# Side-chain swaps at a nanobody's interface with a MerR family protein

The target was a MerR HTH family regulatory protein from Flavobacteriales.

Target sequence: MNERISIEEIIRIYKIDHSFLDQLIDLELLHPETDNRIRYIIYEELPHLERFANWHYDLDINLPGIEIIHRLLNQLEDLKNQNRRLLQNVSKFENWEDAEI

Starting nanobody, numbered sequentially along the chain: QLQLQESGPGLVKPSETLSLTCTVSGGSISISGYFWGWIRQPPGKGLEWIGDIDHTGSTAYNPSLENRVTISVDTSKNQFSLKLSSVTAADTAVYYCARIVYTDDGDIDVQVRGQGTLVTVSS

Folding the sequences together gives this model.
Amino acid sequence: MNERISIEEIIRIYKIDHSFLDQLIDLELLHPETDNRIRYIIYEELPHLERFANWHYDLDINLPGIEIIHRLLNQLEDLKNQNRRLLQNVSKFENWEDAEI
Amino acid sequence: QLQLQESGPGLVKPSETLSLTCTVSGGSISISGYFWGWIRQPPGKGLEWIGDIDHTGSTAYNPSLENRVTISVDTSKNQFSLKLSSVTAADTAVYYCARIVYTDDGDIDVQVRGQGTLVTVSS
Repeated sequence: MNERISIEEIIRIYKIDHSFLDQLIDLELLHPETDNRIRYIIYEELPHLERFANWHYDLDINLPGIEIIHRLLNQLEDLKNQNRRLLQNVSKFENWEDAEI
Repeated sequence: QLQLQESGPGLVKPSETLSLTCTVSGGSISISGYFWGWIRQPPGKGLEWIGDIDHTGSTAYNPSLENRVTISVDTSKNQFSLKLSSVTAADTAVYYCARIVYTDDGDIDVQVRGQGTLVTVSS
């Protein structure tokens, strides 16, 4: 069972507005689970929530901006993973020309 | 700017089935974490929660009505509906559809609702 925390508890601990959390949910930037009609955020999503909250409250970034930054960071991570895979493929064949025939 | 709009017949004969549809615009019924509910207010009386449904089709009903109520969701049309069978004059009320969340104590928090539609049960 994934560790989780209710929406009400998140608001109390992180001092986040209800409306901000609902906006993140509406944009599918957070994906709450429900159990017995209560909404929960799994611990895997807490770093994302903390990042979104820092952008919004500390840097005054609005929700459309958060959505764009999040998408760009995901694209960057994808490109880093592609680059990593390409370097592994180059290394796999790097010694081909140096090999004794 | 999520908006909810009730639609359906305003007059229903006793013993027949009351049928209402809520059309959701400006947002998606498929988003997890919300409950799509029906609430009614008989003339001069308080609000009564009828039941709700989530995007997966999971329902909860008011125990006083559960024998007669069916709530369904059609995510492709962004709609959810109410059917209340075997109606009597006691079912005359203004019917509201709503987006609902629940507090940790289980209390209903209505986030957005429609303007309501009067349904009269009369011969």

All structures and effects on binding were computed predictions, not measurements.

## CDR3 and the target's E8 and R37

The first mutant combined V to T at position 101 with Y to F at position 102, and was predicted to bind worse than the starting design, the initial reference. These CDR3 residues had rested against the target's R39 and R37, respectively. The mutant could not be placed reliably, leaving the cause unclear.

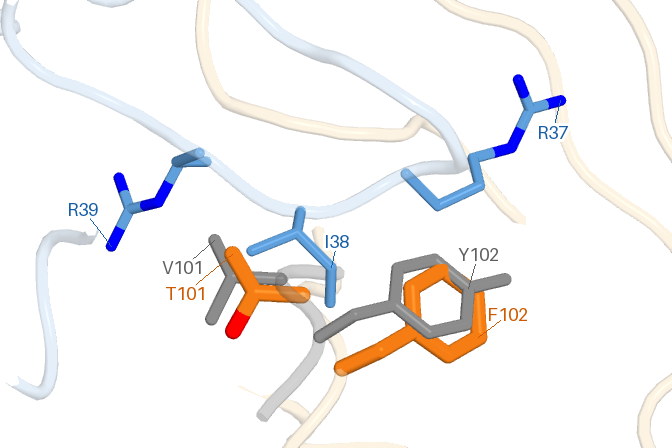
V to T at 101 and Y to F at 102, overlaid on the reference pose near target R37, I38 and R39, with old side chains gray, new ones orange and target residues blue. These views use one predicted model apiece and draw its polar contacts as dashes; some don't hold up in repeat predictions, and the text doesn't count them.

With T to F at position 103 and D to S at position 105, predicted affinity climbed. T103 had only grazed the target, whereas F103 lay against its E8 and H18. D105 had lacked a steady partner, whereas S105 hydrogen-bonded to target E8. Added packing, less negative charge near that glutamate, or both may have helped. This mutant became the reference.

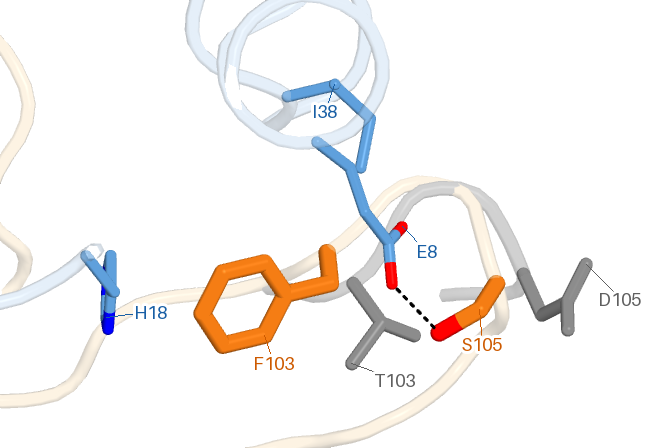
T to F at 103 and D to S at 105, with target E8, H18 and I38.

Relative to that reference, D to E at position 52 and D to K at position 104 made a poorer predicted binder. In CDR2, E52 kept the salt bridge to target R37. K104 kept a backbone hydrogen bond to target E8, but lost the aspartate's packing there and its hydrogen bond to target S6. Reversing the charge brought no new salt bridge.

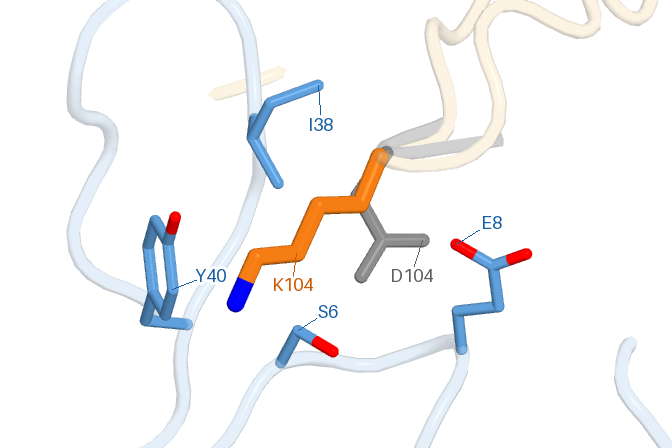
D to K at 104, with target S6, E8, I38 and Y40.

## Around the target's D26 and P32

Applied together, S to F at position 32 and Y to A at position 102 were predicted to be highly detrimental. In CDR1, S32 had hydrogen-bonded to the backbone of target P32, while Y102 had lain against and hydrogen-bonded to target R37. No dependable binding mode emerged; crowding at 32 and the missing ring at 102 were both plausible causes.

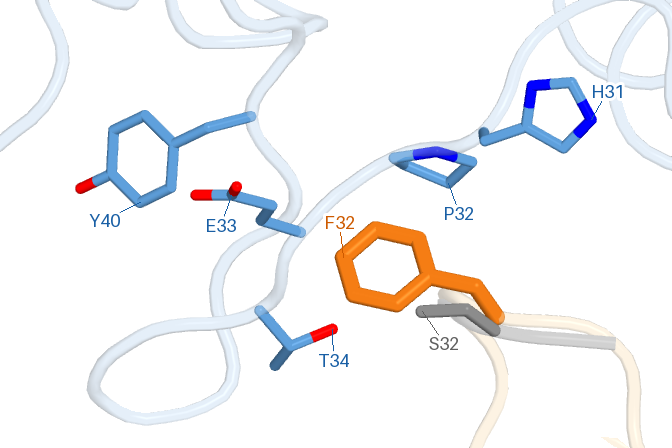
S to F at 32, overlaid on the reference pose near target P32 and T34.

With R to Q at position 99 alone, modelled affinity fell steeply. R99, in CDR3, had formed a salt bridge with target D26, which neutral glutamine cannot do. The mutant's placement was uncertain, but the result suggested that this charge pair anchored the binder.

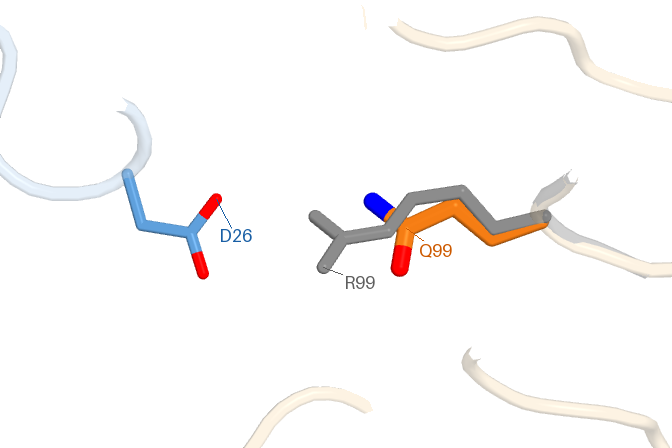
R to Q at 99, overlaid on the reference pose beside target D26.

Y to R at position 34 and D to R at position 52 made a much poorer predicted binder, with no settled position on the target. Y34 had covered target I25 and D26 and hydrogen-bonded to D26 and the D22 backbone. D52 had paired with target R37, which an arginine would probably repel, though either swap could have been responsible.

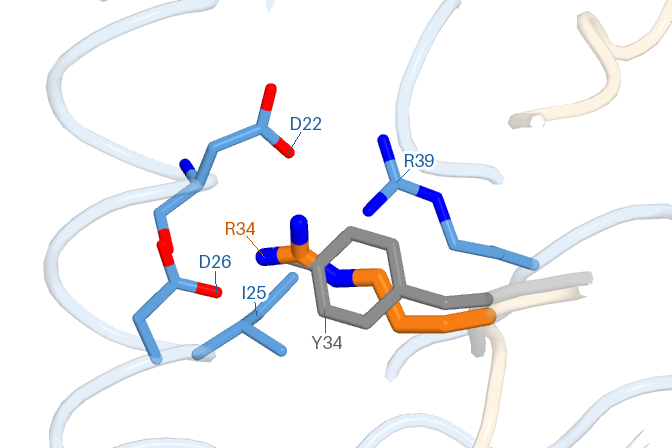
Y to R at 34, overlaid on the reference pose near target D22, I25, D26 and R39.

## The middle and base of CDR3

Pairing F to G at position 103 with D to E at position 104 was predicted to harm binding. G103 gave up the ring's packing against target E8 and H18, and the binder's S105 lost its hydrogen bonds to E8. E104 retained most of the aspartate's contacts and added a salt bridge to target R12, apparently too little to compensate.

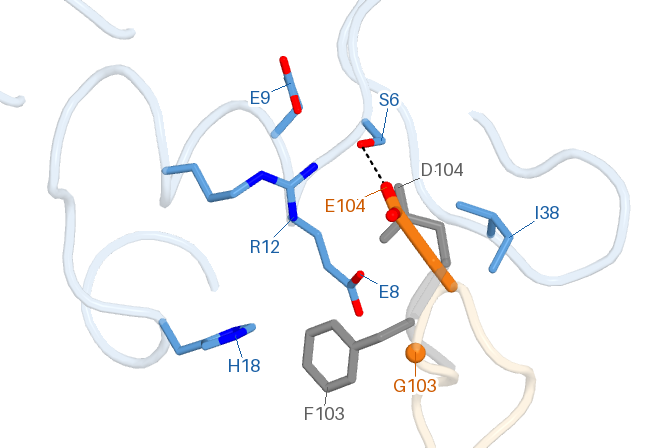
F to G at 103 and D to E at 104, with target S6, E8, R12 and H18.

With R to K at position 99, computed affinity rose. Lysine preserved the salt bridge to target D26, supporting the idea that glutamine had lacked the necessary charge. Elsewhere, the binder's S58 gained hydrogen bonds to target R37 while some CDR3 contacts disappeared, so lysine's advantage over arginine was not clearly explained. This mutant became the reference.

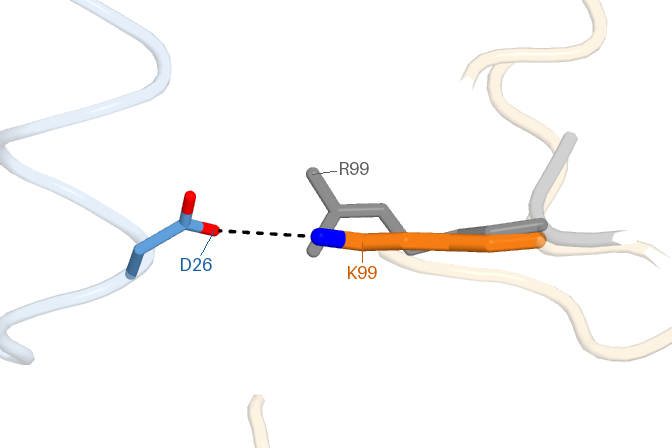
R to K at 99, beside target D26.

## CDR1 and its neighbors

Compared with the reference, F to Y at position 35 and D to G at position 104 gave a far weaker predicted binder, without a trustworthy pose. F35 had nestled against target T34 and R37, where an added hydroxyl might fit badly. Glycine also removed the side chain that had sat by target S6 and E8.

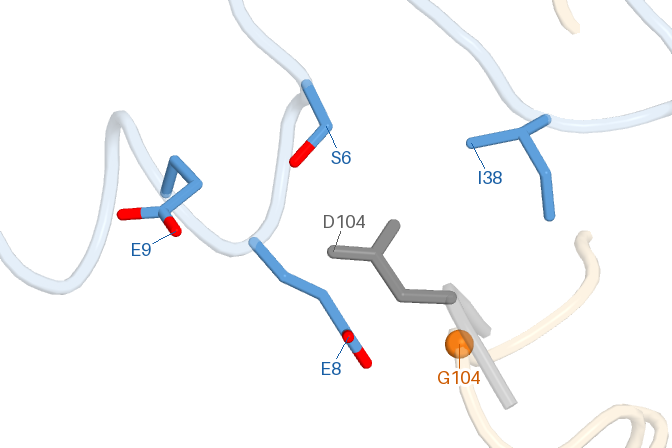
D to G at 104, overlaid on the reference pose near target S6, E8 and E9.

I to M at position 31, again with F to Y at position 35, was predicted to be very damaging. I31 had leaned on target I25, D26 and E28; the new contacts could not be established. The tyrosine shared with the previous mutant was a suspect, but was never tested alone.

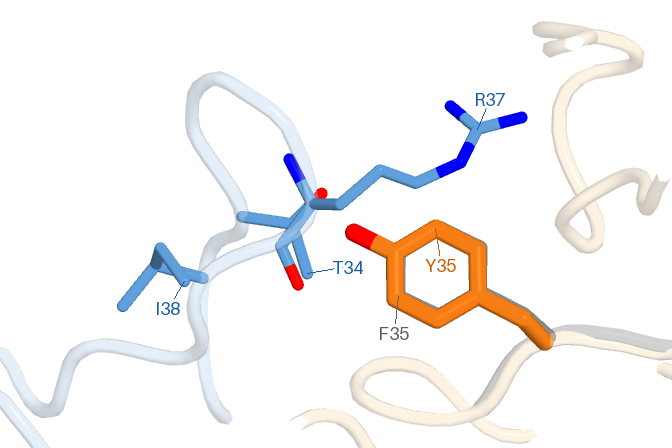
F to Y at 35, overlaid on the reference pose near target T34, R37 and I38.

With G to W at position 33, expected affinity plunged, and no convincing complex formed. G33 had lightly brushed target P32, T34 and R39. Tryptophan probably needed more room than was available, or disrupted a loop shape that glycine allowed.

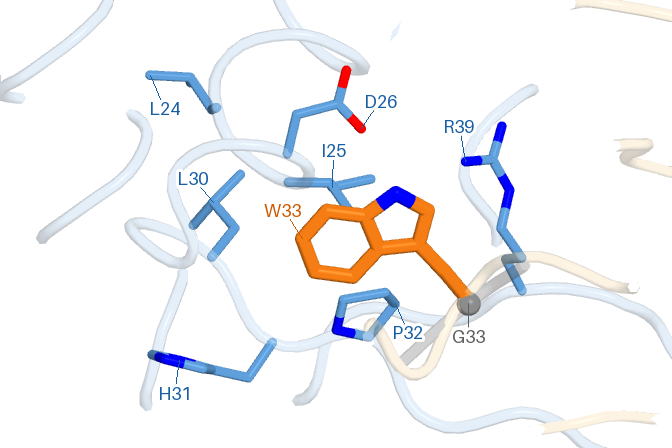
G to W at 33, overlaid on the reference pose near target I25, P32 and R39.

## Along the target's D22 helix and E8 patch

Y to W at position 34 and Q to R at position 111 made a better predicted binder. W34 lost tyrosine's hydrogen bond to the target's D22 backbone, but spread across D22, I25 and D26 and still hydrogen-bonded to D26. In CDR3, R111 replaced a hydrogen bond to target D22 with a salt bridge, despite approaching the target's positive R39. Either swap could have supplied the gain, and both entered the reference.

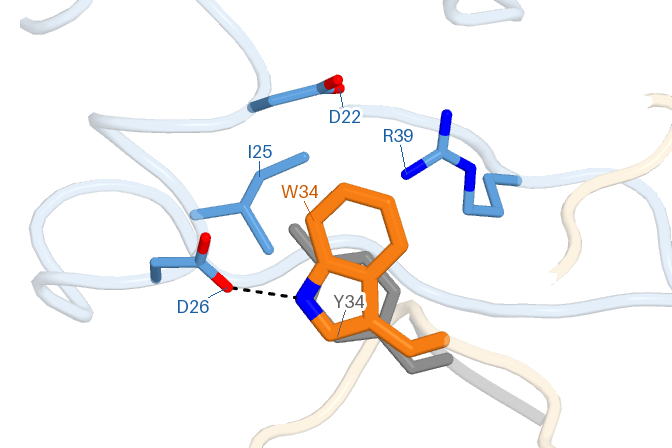
Y to W at 34, with target D22, I25, D26 and R39.

Applied to this binder, S to Y at position 32 and D to K at position 104 were predicted to impair binding severely. The old residues had hydrogen-bonded to the target's P32 backbone and S6, respectively, and their replacements could not be located with confidence. As with phenylalanine earlier, a ring at 32 may have been too bulky.

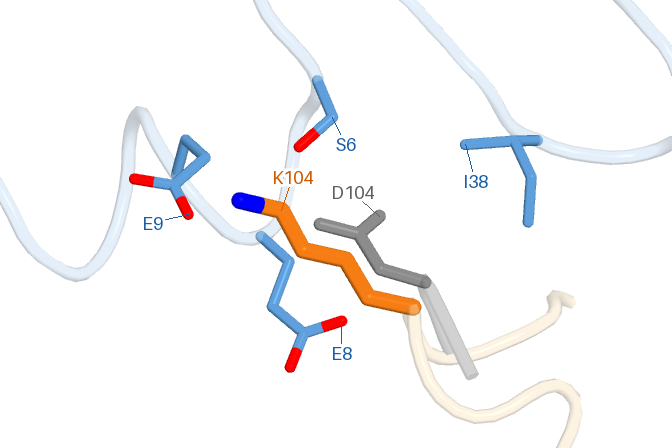
D to K at 104, overlaid on the reference pose near target S6, E8 and E9.

With A to G at position 60 and R to K at position 111, modelled affinity dropped sharply. K111 still formed a salt bridge with target D22, and position 60 still only skimmed target R37, so the local contacts explained little. The binder's S32 and S58 did lose their hydrogen bonds to the target, perhaps reflecting a wider shift.

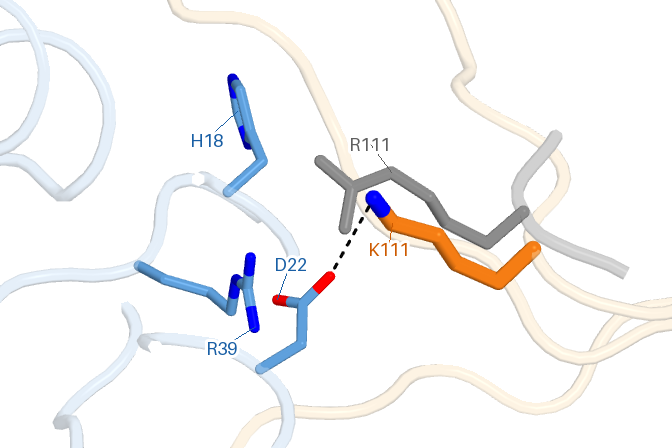
R to K at 111, with target H18, D22 and R39.

On its own, R to E at position 111 made a far poorer predicted binder. The salt bridge to target D22 gave way to a close pair of negative charges, and the binder's G33 and V101 lost contacts with target R39. Repulsion from D22 was the likely cause.

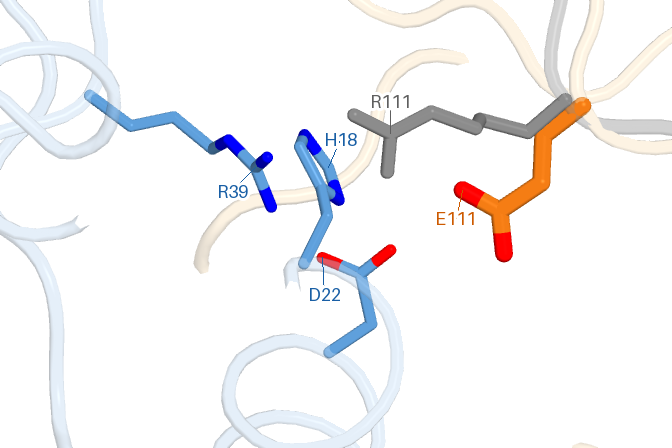
R to E at 111, with target H18, D22 and R39.

## Packing against the target's I25 and R37

I to R at position 31 was predicted to be detrimental. Arginine gained a salt bridge to target E28 and a hydrogen bond to the target's D26 backbone, but gave up isoleucine's contact with target I25. That hydrophobic contact seemed worth more than the new polar ones.

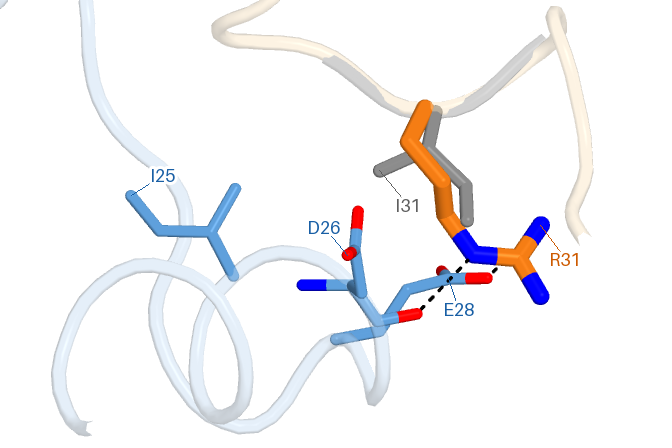
I to R at 31, with target I25, D26 and E28.

With F to D at position 35 and D to N at position 104, computed affinity fell a long way, and the binding geometry became unclear. Aspartate probably could not replace the ring against target T34 and R37. Asparagine removed a negative charge near target E8 and E9, but its own effect could not be separated.

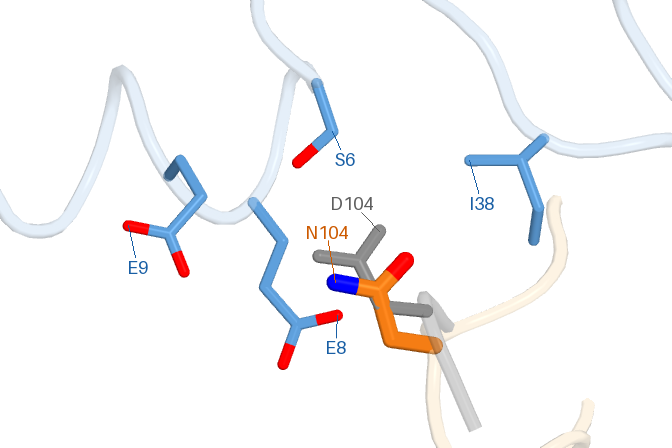
D to N at 104, overlaid on the reference pose near target S6, E8 and E9.

Relative to the reference, W to Y at position 34 and Y to F at position 102 made a much weaker predicted binder with no reliable placement. W34 had covered target D22, I25 and D26, and Y102 had lain against target R37. Earlier references had tolerated Y34, and every mutant lacking Y102 had fared worse, casting suspicion on the missing hydroxyl at 102 without isolating it.

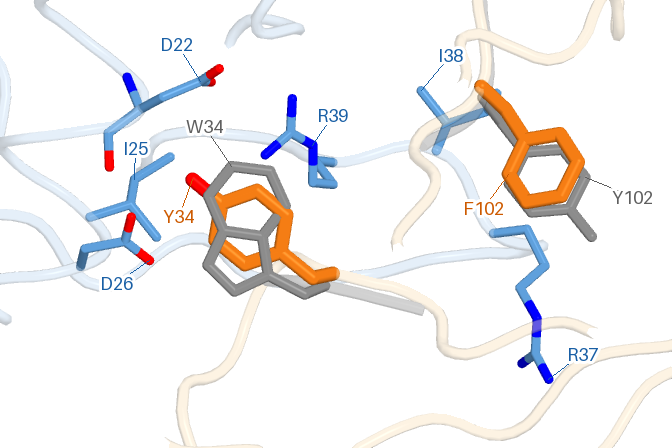
W to Y at 34 and Y to F at 102, overlaid on the reference pose near target D22, I25, D26 and R37.

## What this target wants from a binder

The best design carried Y to W at position 34, R to K at 99, T to F at 103, D to S at 105 and Q to R at 111. It was predicted to bind far better than the start, with a confidently modelled interface.

Final sequence: QLQLQESGPGLVKPSETLSLTCTVSGGSISISGWFWGWIRQPPGKGLEWIGDIDHTGSTAYNPSLENRVTISVDTSKNQFSLKLSSVTAADTAVYYCAKIVYFDSGDIDVRVRGQGTLVTVSS

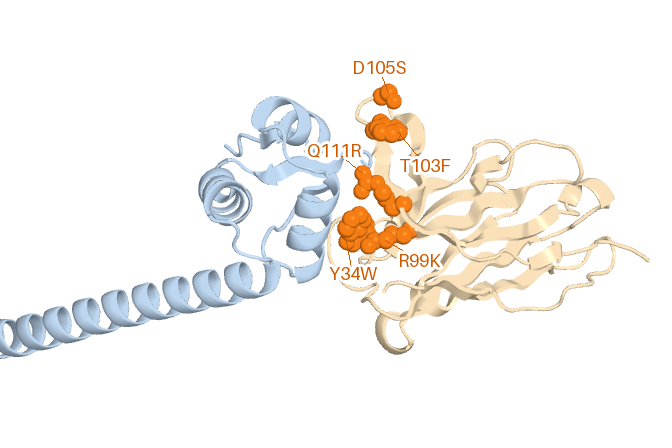
The final complex, with the target pale blue, the binder pale orange and side chains that differ from the start as orange spheres.

The predictions favored positive binder residues facing the target's acidic helix: lysine at 99 for D26 and arginine at 111 for D22. Alongside them, they favored isoleucine at 31 and a large aromatic at 34 over target I25, with glycine at 33.

Target R37 was held by the binder's aromatic F35 and Y102, acidic D52 and polar S58. The binder's small S32 reached the target backbone, and D104 hydrogen-bonded to target S6 and E8 despite the nearby negative charge. None of these binder residues was swapped alone, so the case for keeping each was less direct. Likewise, F103 and S105 were favored only as a pair, and neither remained a main contact in the final model.

The predictions argued most clearly against glutamine in place of the charge at 99, an acid at 111, bulk at 33 and arginine at 31. More tentatively, they disfavored rings at 32 and replacing F35, Y102 or D104.